# Tuning a nanobody against an Fe/B12-binding domain protein

The target is an Fe/B12 periplasmic-binding domain-containing protein from Bacteroidota.

Target sequence: MLSEIVSPNPEAPVMVIFGGSPIRRAEVLNLIKSIDADITAYGVLSQEEGLQLLQSLPLVSLVLIGGRYTEDQRFAIKQFIADKLPHTAVTEPGWAYTYNDENIKKDLTKKLAEKMIIRNINNKTK

Starting nanobody: QVQLVESGGGLVQAEGSLRLSCLVSGDTSNIFFMGWYRQAPGKQREFVARIFSSGSIEYADSVRGRFTISKDNSKKTLYLQMGSLQPEDTAVYYCRLLARRNYWGQGTQVTVSS

A model of the two together, with the target as the first chain:
Amino acid sequence: MLSEIVSPNPEAPVMVIFGGSPIRRAEVLNLIKSIDADITAYGVLSQEEGLQLLQSLPLVSLVLIGGRYTEDQRFAIKQFIADKLPHTAVTEPGWAYTYNDENIKKDLTKKLAEKMIIRNINNKTK
Amino acid sequence: QVQLVESGGGLVQAEGSLRLSCLVSGDTSNIFFMGWYRQAPGKQREFVARIFSSGSIEYADSVRGRFTISKDNSKKTLYLQMGSLQPEDTAVYYCRLLARRNYWGQGTQVTVSS
């Protein structure tokens, strides 16, 4: 079952979350809401669903690969992104950094800022 | 550019039926899904039904078994057959297409009287 947060701004940057369970996917979507309301995010529960979505979207700012995806699934997802979405950043909680909400939020914020999408939120010094 | 135009709304008595139509025009390449959403007065817009390009179909629990989504690619039209309508189904119904962007129609009013 697809989950989503749709920004009222039709030009809002797009995120895709490869979730491992309905409950944890919902928690990650709520975490994204806490960062910036001007983001559109889609949460999927399988590699197949996620790759089908990525094939349709011309521009994706960031992909989160959940910690429960296997090495082989993770490799396939990252290969697709490298081939078809070369400007899309990837965040891998539990694999690239310790899995907890603080670290997930920190890495999301960093990578969205690097794509110049939430610059005003990440600009702590004026 | 994509345009979505809904029709088929109206006033119907409880337990009645309606069929909504959504005519799709413009560039429809790379469709991920097409679907129906609704917004009752004073409430947030909510998911009703969607059909993915894969052929998979999803329904909200509140409409499962009563509503049927379908499409006719030759007519570029998405349908929502609504049966066993109840007053709580009263809302503005919106067609949505997720492709390169999110596209929304302007909505069609459905009113179910008790």

The target's site spans its N-terminal stretch, including Leu2 and the strand residue Glu4, another strand bearing Tyr42, and a helix presenting Glu49 through Ser56. Numbering is sequential along each chain rather than following an antibody scheme.

All structures and outcomes here are computed, not measured. Each mutant makes swaps in the working design, the best nanobody so far, and is compared with it.

## p.Asn30Arg, p.Ile31Tyr, p.Phe33Gly, p.Arg100Asp

Asn30 and Ile31 graze target Ser56, while Phe33 and Arg100 meet target Leu2 and Pro58. What happens when all four change?

Result: The calculation strongly disfavors this mutant, finding no reliable pose. Losing Phe33's ring may contribute.

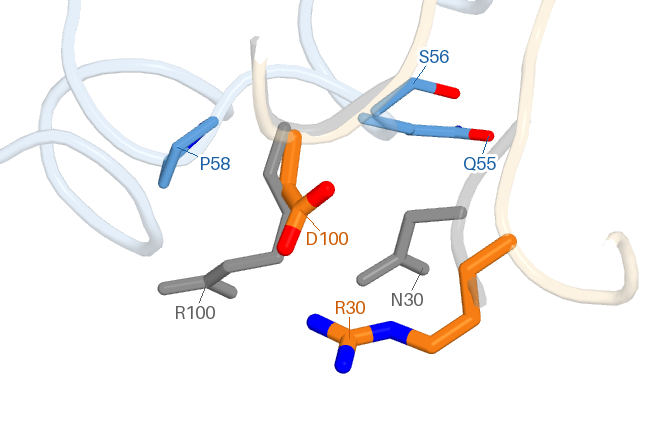
Swaps p.Arg100Asp and p.Asn30Arg appear with old side chains gray, new ones orange, and target Gln55, Ser56 and Pro58 blue. These views use one predicted model apiece and draw its polar contacts as dashes; the text counts only contacts that most of the models share.

## p.Asn30Ser, p.Phe32Asp, p.Glu58Asp, p.Leu98Val

Phe32 rests against target Leu2, Gln52 and Leu53, Glu58 against target Met1, and Leu98 against target Tyr42; Asn30 is peripheral. How do smaller residues fare?

Result: They are heavily disfavored, possibly because aspartate puts charge where Phe32 covered hydrophobic surface.

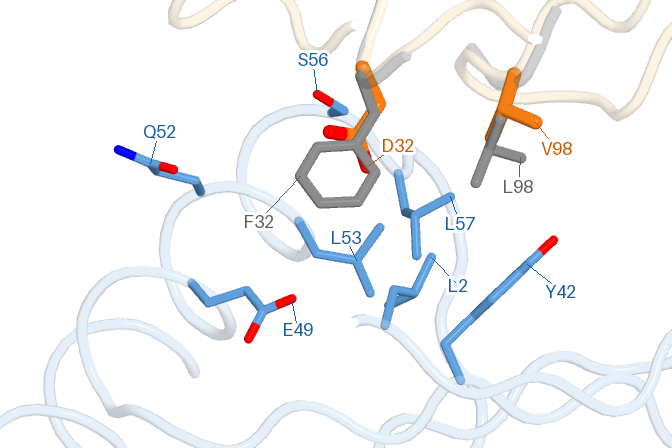
Swaps p.Phe32Asp and p.Leu98Val with target Leu2, Tyr42 and Leu53.

## p.Ala99Gly

Ala99, in CDR3, brushes target Ser56 and Leu57. Does its methyl group matter?

Result: The calculation is essentially indifferent, and alanine stays. Glycine makes the same faint contacts, suggesting the methyl contributes little.

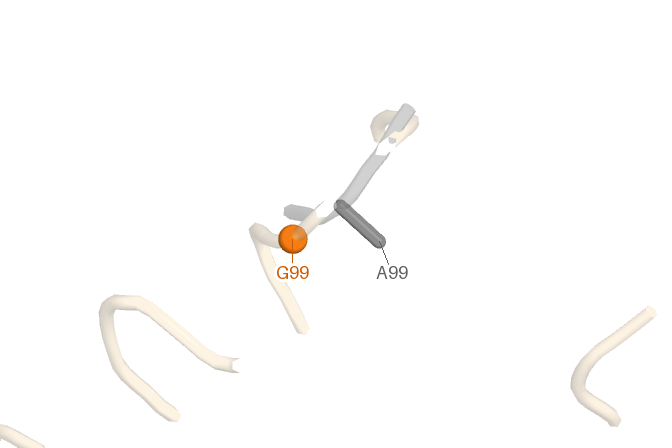
A close-up of p.Ala99Gly.

## p.Phe32Tyr, p.Phe52Trp, p.Ser54Asp, p.Leu98Phe

Phe32 lies against the target's helix and Leu98 against its Tyr42; Phe52 and Ser54 skim target Leu2 and Gln52. What does extra bulk do?

Result: It is strongly disfavored, with no dependable pose. Crowding is one possible cause.

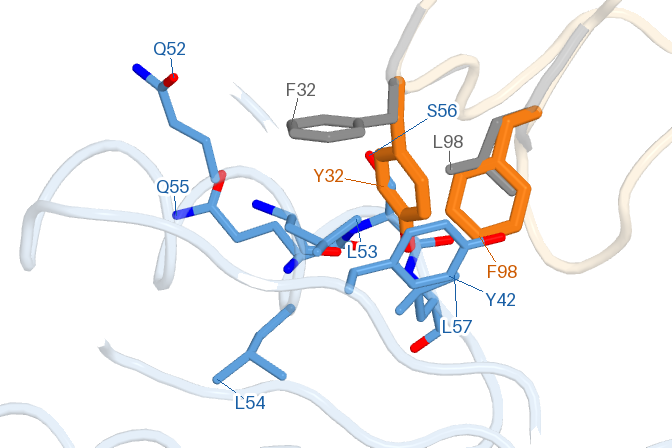
Swaps p.Phe32Tyr and p.Leu98Phe with target Tyr42, Gln52 and Leu53.

## p.Ser54Lys, p.Glu58Asp, p.Arg96Thr, p.Leu98Phe

Arg96 forms a salt bridge with target Glu4 and hydrogen-bonds to target Tyr42. Ser54, Glu58 and Leu98 adjoin target Gln52, Met1 and Tyr42. How does replacing them play out?

Result: The mutant is disfavored by a wide margin, plausibly because short, neutral threonine cannot form that bridge.

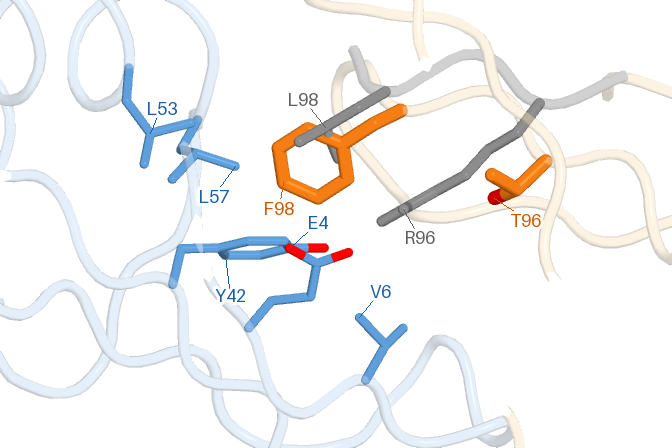
Swaps p.Leu98Phe and p.Arg96Thr with target Glu4 and Tyr42.

## p.Ser56Arg, p.Glu58Asp, p.Arg96Lys, p.Ala99Asp

The nanobody's Ser56 has no steady partner, and Ala99 only faint ones. Glu58 sits near the similarly charged target Glu49, while Arg96 engages target Glu4 and Tyr42. What does rearranging charges do?

Result: The calculation favors it, and all four swaps enter the working design.

Arg56 gains a salt bridge with target Glu49. The shorter Asp58 no longer crowds that acid, yet still contacts target Met1 and the Leu2 backbone. Lys96 preserves arginine's interactions, and Asp99 has no steady partner. Elsewhere, Phe33 gains contact with target Tyr42, and framework Tyr37 and Arg45 with target Val6. Better charge matching around Glu49 is a likely explanation, though no swap is isolated.

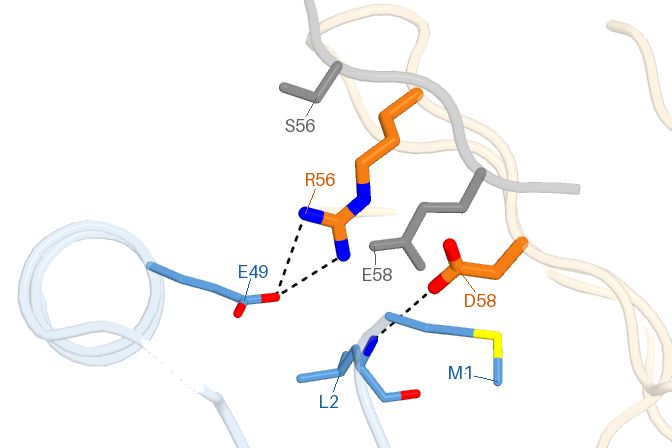
Swaps p.Glu58Asp and p.Ser56Arg with target Met1, Leu2 and Glu49.

## p.Phe33Ser

Phe33, in CDR1, now nestles against target Leu2 and Tyr42. Can a small polar residue stand in?

Result: Serine alone is strongly disfavored, leaving no reliable pose. The ring probably supplies hydrophobic packing that serine cannot.

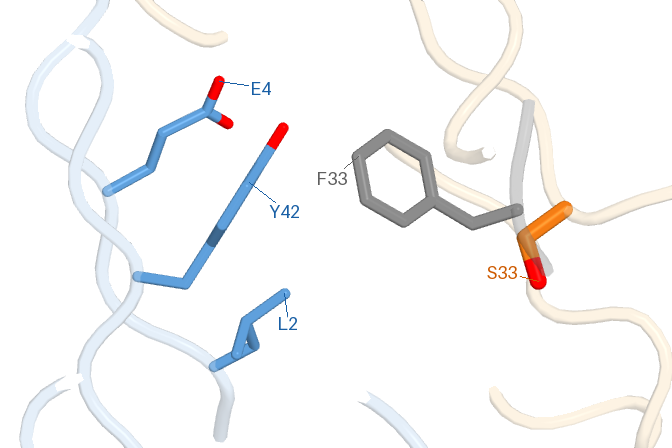
Swap p.Phe33Ser with target Leu2, Glu4 and Tyr42.

## p.Asn30Ile, p.Arg56Phe, p.Arg101Tyr, p.Asn102Leu

Arg56 and Arg101 pair with target Glu49 and Glu11. Asn102 hydrogen-bonds to target Tyr42, and Asn30 grazes target Ser56. Do greasier residues suit these spots?

Result: The calculation heavily disfavors them, perhaps because two salt bridges are removed together.

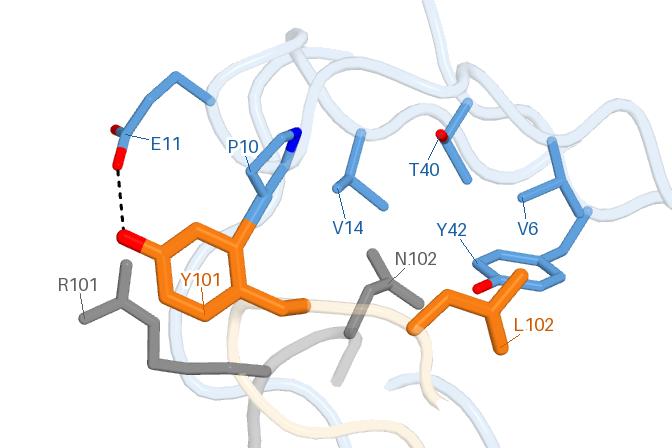
Swaps p.Asn102Leu and p.Arg101Tyr with target Pro10, Glu11 and Tyr42.

## p.Phe33Tyr, p.Leu98Asp, p.Arg100Tyr, p.Arg101Tyr

Phe33 and Leu98 share target Tyr42, while Arg100 and Arg101 reach target Pro58 and Glu11. What about three tyrosines and an aspartate?

Result: This combination is sharply disfavored. Burying Asp98's charge or losing the Glu11 pairing could be responsible.

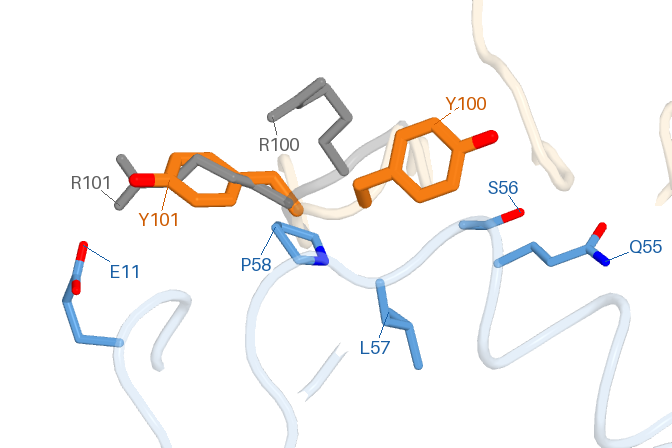
Swaps p.Arg100Tyr and p.Arg101Tyr with target Glu11 and Pro58.

## p.Phe33Tyr, p.Phe52Leu, p.Arg100Lys

Both phenylalanines press against target Leu2, and Arg100 against target Pro58. Are chemically similar residues interchangeable here?

Result: The mutant is strongly disfavored. Packing around target Leu2 may be sensitive to shape, though the uncertain pose cannot confirm it.

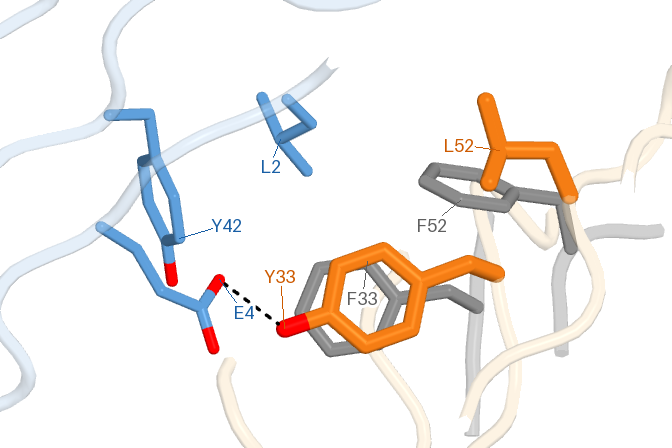
Swaps p.Phe33Tyr and p.Phe52Leu with target Leu2, Glu4 and Tyr42.

## p.Leu98Trp, p.Arg100Val, p.Asn102Trp

Leu98 and Asn102 both contact target Tyr42, with Arg100 at target Pro58. How does CDR3 take two tryptophans and a valine?

Result: The calculation disfavors them by a large margin. Two bulky indoles may overfill the space beside Tyr42.

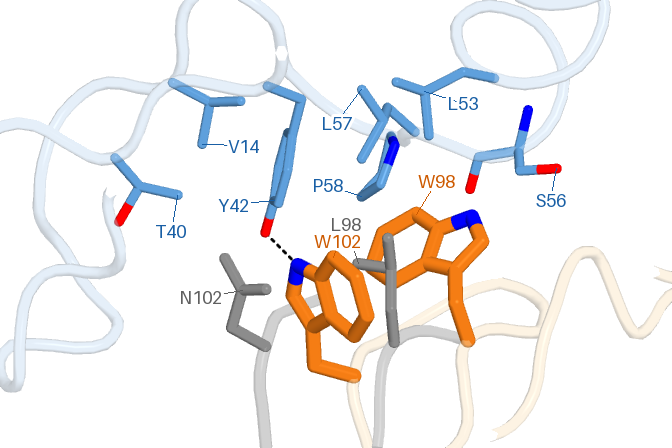
Swaps p.Leu98Trp and p.Asn102Trp with target Thr40, Tyr42 and Leu57.

## p.Arg50Ile

Arg50, in CDR2, lies against target Leu2, hydrogen-bonds to its backbone and pairs with target Glu4. Can a hydrophobic side chain serve?

Result: Isoleucine is heavily disfavored, with no trustworthy pose. Arginine's charge and hydrogen bonding probably anchor this region.

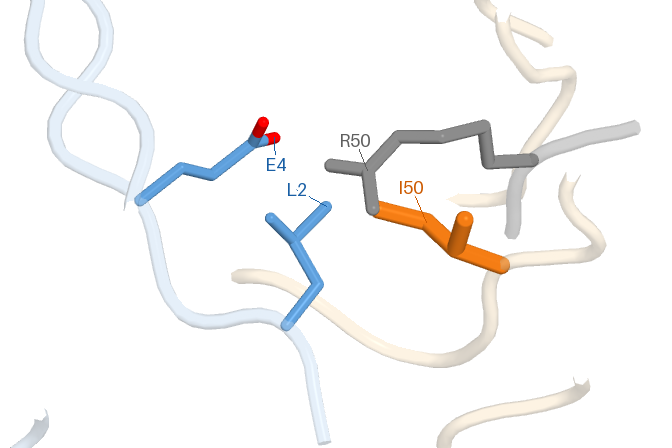
Swap p.Arg50Ile with target Leu2 and Glu4.

## p.Arg56Lys, p.Lys96Met, p.Arg100Ile

Arg56 and Lys96 pair with target Glu49 and Glu4, while Arg100 leans on target Pro58. What follows from exchanging all three?

Result: The trio is strongly disfavored. Methionine resembles lysine in size but lacks its charge, making position 96 a reasonable suspect.

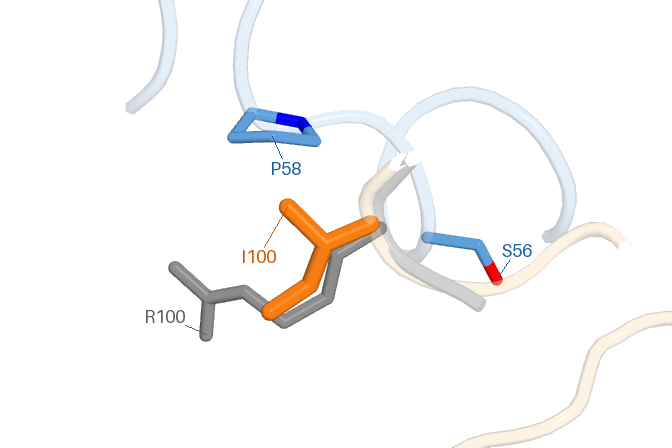
Swap p.Arg100Ile with target Ser56 and Pro58.

## p.Phe52Met, p.Leu98Phe, p.Arg100Glu

Phe52 meets target Leu2, Leu98 target Tyr42 and Leu57, and Arg100 target Pro58. How does reshaping these contacts fare?

Result: It is sharply disfavored by the calculation. The contacts single out no cause.

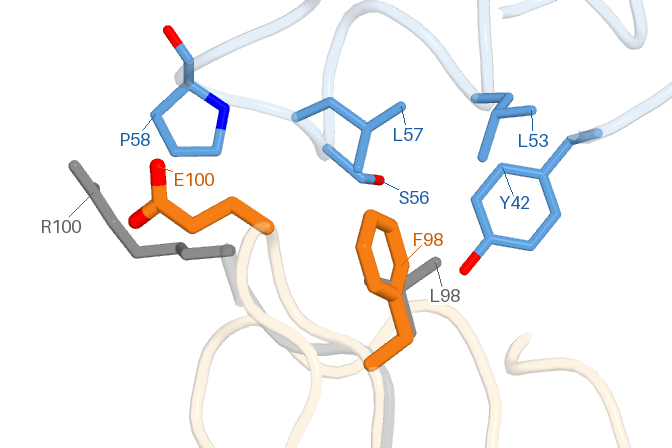
Swaps p.Leu98Phe and p.Arg100Glu with target Tyr42, Leu57 and Pro58.

## p.Lys96His

Lys96 links target Glu4 and Tyr42. Can histidine do the same?

Result: This lone swap is strongly disfavored, and the pose becomes unreliable. Histidine is shorter and mostly neutral, so the position apparently needs the reach and charge that lysine and arginine share.

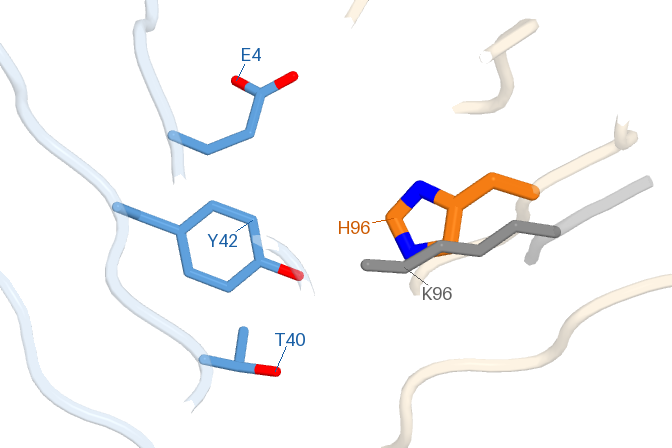
Swap p.Lys96His with target Glu4, Thr40 and Tyr42.

## p.Ser29Phe, p.Ile31Val, p.Arg100Thr

Ser29 and Ile31 lack steady target contacts, and Arg100 rests on target Pro58. Do changes at this edge register?

Result: The mutant is favored by the calculation and becomes the working design. Thr100 keeps the Pro58 contact, while Phe29 and Val31 find no steady partners, so the contacts do not explain the gain.

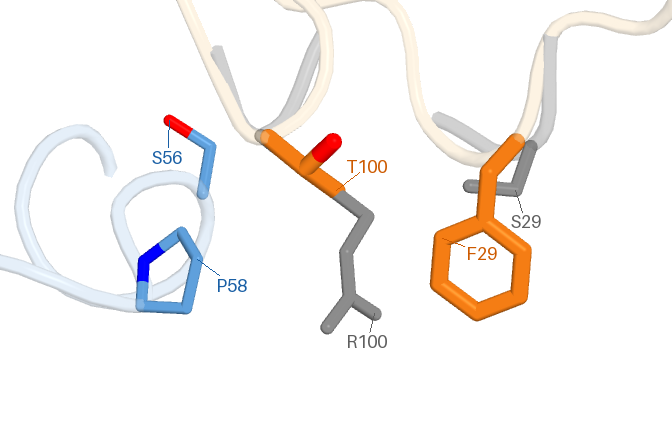
Swaps p.Arg100Thr and p.Ser29Phe with target Ser56 and Pro58.

## p.Asn102Gln

Asn102 hydrogen-bonds to target Tyr42. What does one extra methylene change?

Result: The calculation strongly favors glutamine, which joins the working design.

Gln102 trades the Tyr42 bond for hydrogen bonds to the backbone of target Ser7 and Asn9, and settles against target Pro10. Its extra length probably brings the amide within reach of this loop. Elsewhere, Asn30's backbone gains a hydrogen bond to target Ser56, Phe32 loses contact with that residue, and Trp104 loses its bond to the target's Ser7 backbone.

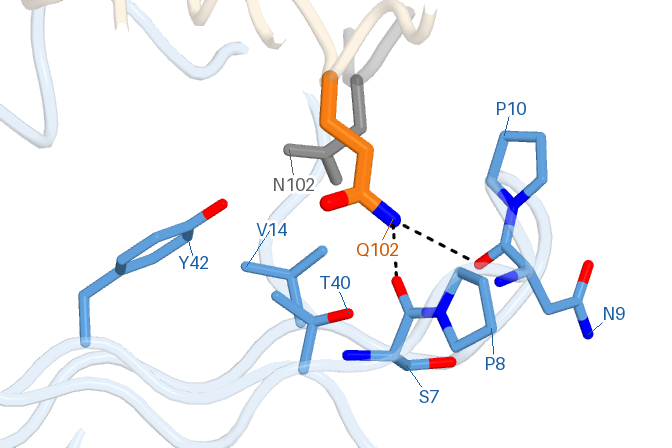
Swap p.Asn102Gln with target Ser7, Asn9, Pro10 and Tyr42.

## p.Val31Thr, p.Arg50Val, p.Lys96Glu, p.Gln102Ile

Val31 brushes target Ser56, Arg50 and Lys96 pair with target Glu4, and Gln102 bonds to the target's loop backbone. What does replacing this set do?

Result: It is heavily disfavored and not kept. Target Glu4 loses both positive partners and would face another acid, a likely source of repulsion.

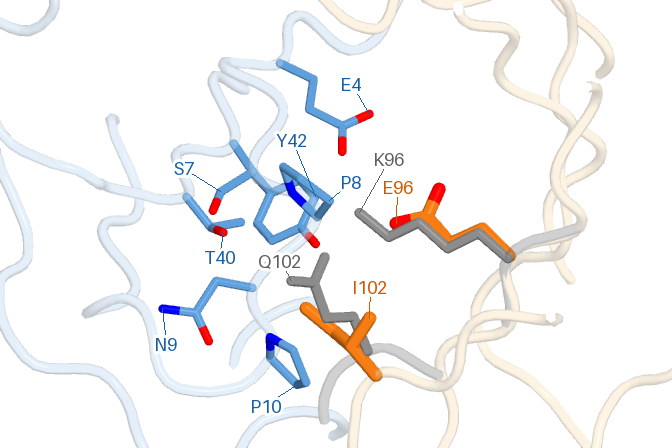
Swaps p.Gln102Ile and p.Lys96Glu with target Glu4, Ser7, Asn9 and Tyr42.

## The resulting design

The best design, strongly favored over the start, carries p.Ser29Phe, p.Ile31Val, p.Ser56Arg, p.Glu58Asp, p.Arg96Lys, p.Ala99Asp, p.Arg100Thr and p.Asn102Gln.

Final sequence: QVQLVESGGGLVQAEGSLRLSCLVSGDTFNVFFMGWYRQAPGKQREFVARIFSSGRIDYADSVRGRFTISKDNSKKTLYLQMGSLQPEDTAVYYCKLLDTRQYWGQGTQVTVSS

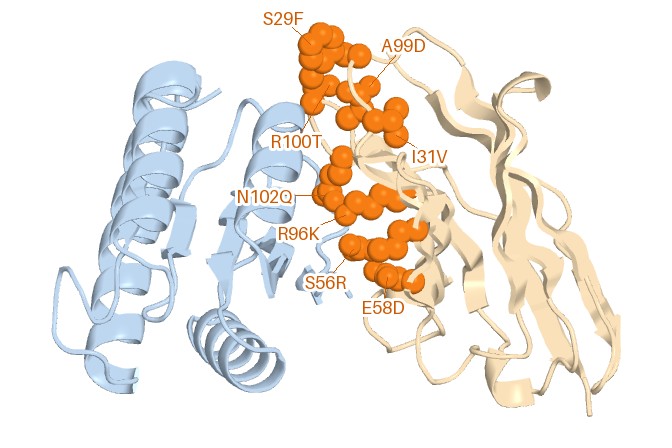
The final complex shows the target pale blue, the nanobody pale orange and its changed side chains as orange spheres.

## What this target wants

The predictions favor long, positive side chains at nanobody positions 50 and 96 facing target Glu4, phenylalanine at 33 against target Leu2 and Tyr42, and glutamine at 102 reaching the target's loop backbone. Single swaps support each choice.

More tentatively, combined swaps point to Arg56 and Asp58 near target Glu49, Arg101 opposite target Glu11, and hydrophobic packing from Phe32, Phe52 and Leu98.

For predicted binding, avoid removing the charges facing target Glu4 or putting a small polar residue at 33. Adding acid or bulk within the hydrophobic contacts also looks risky.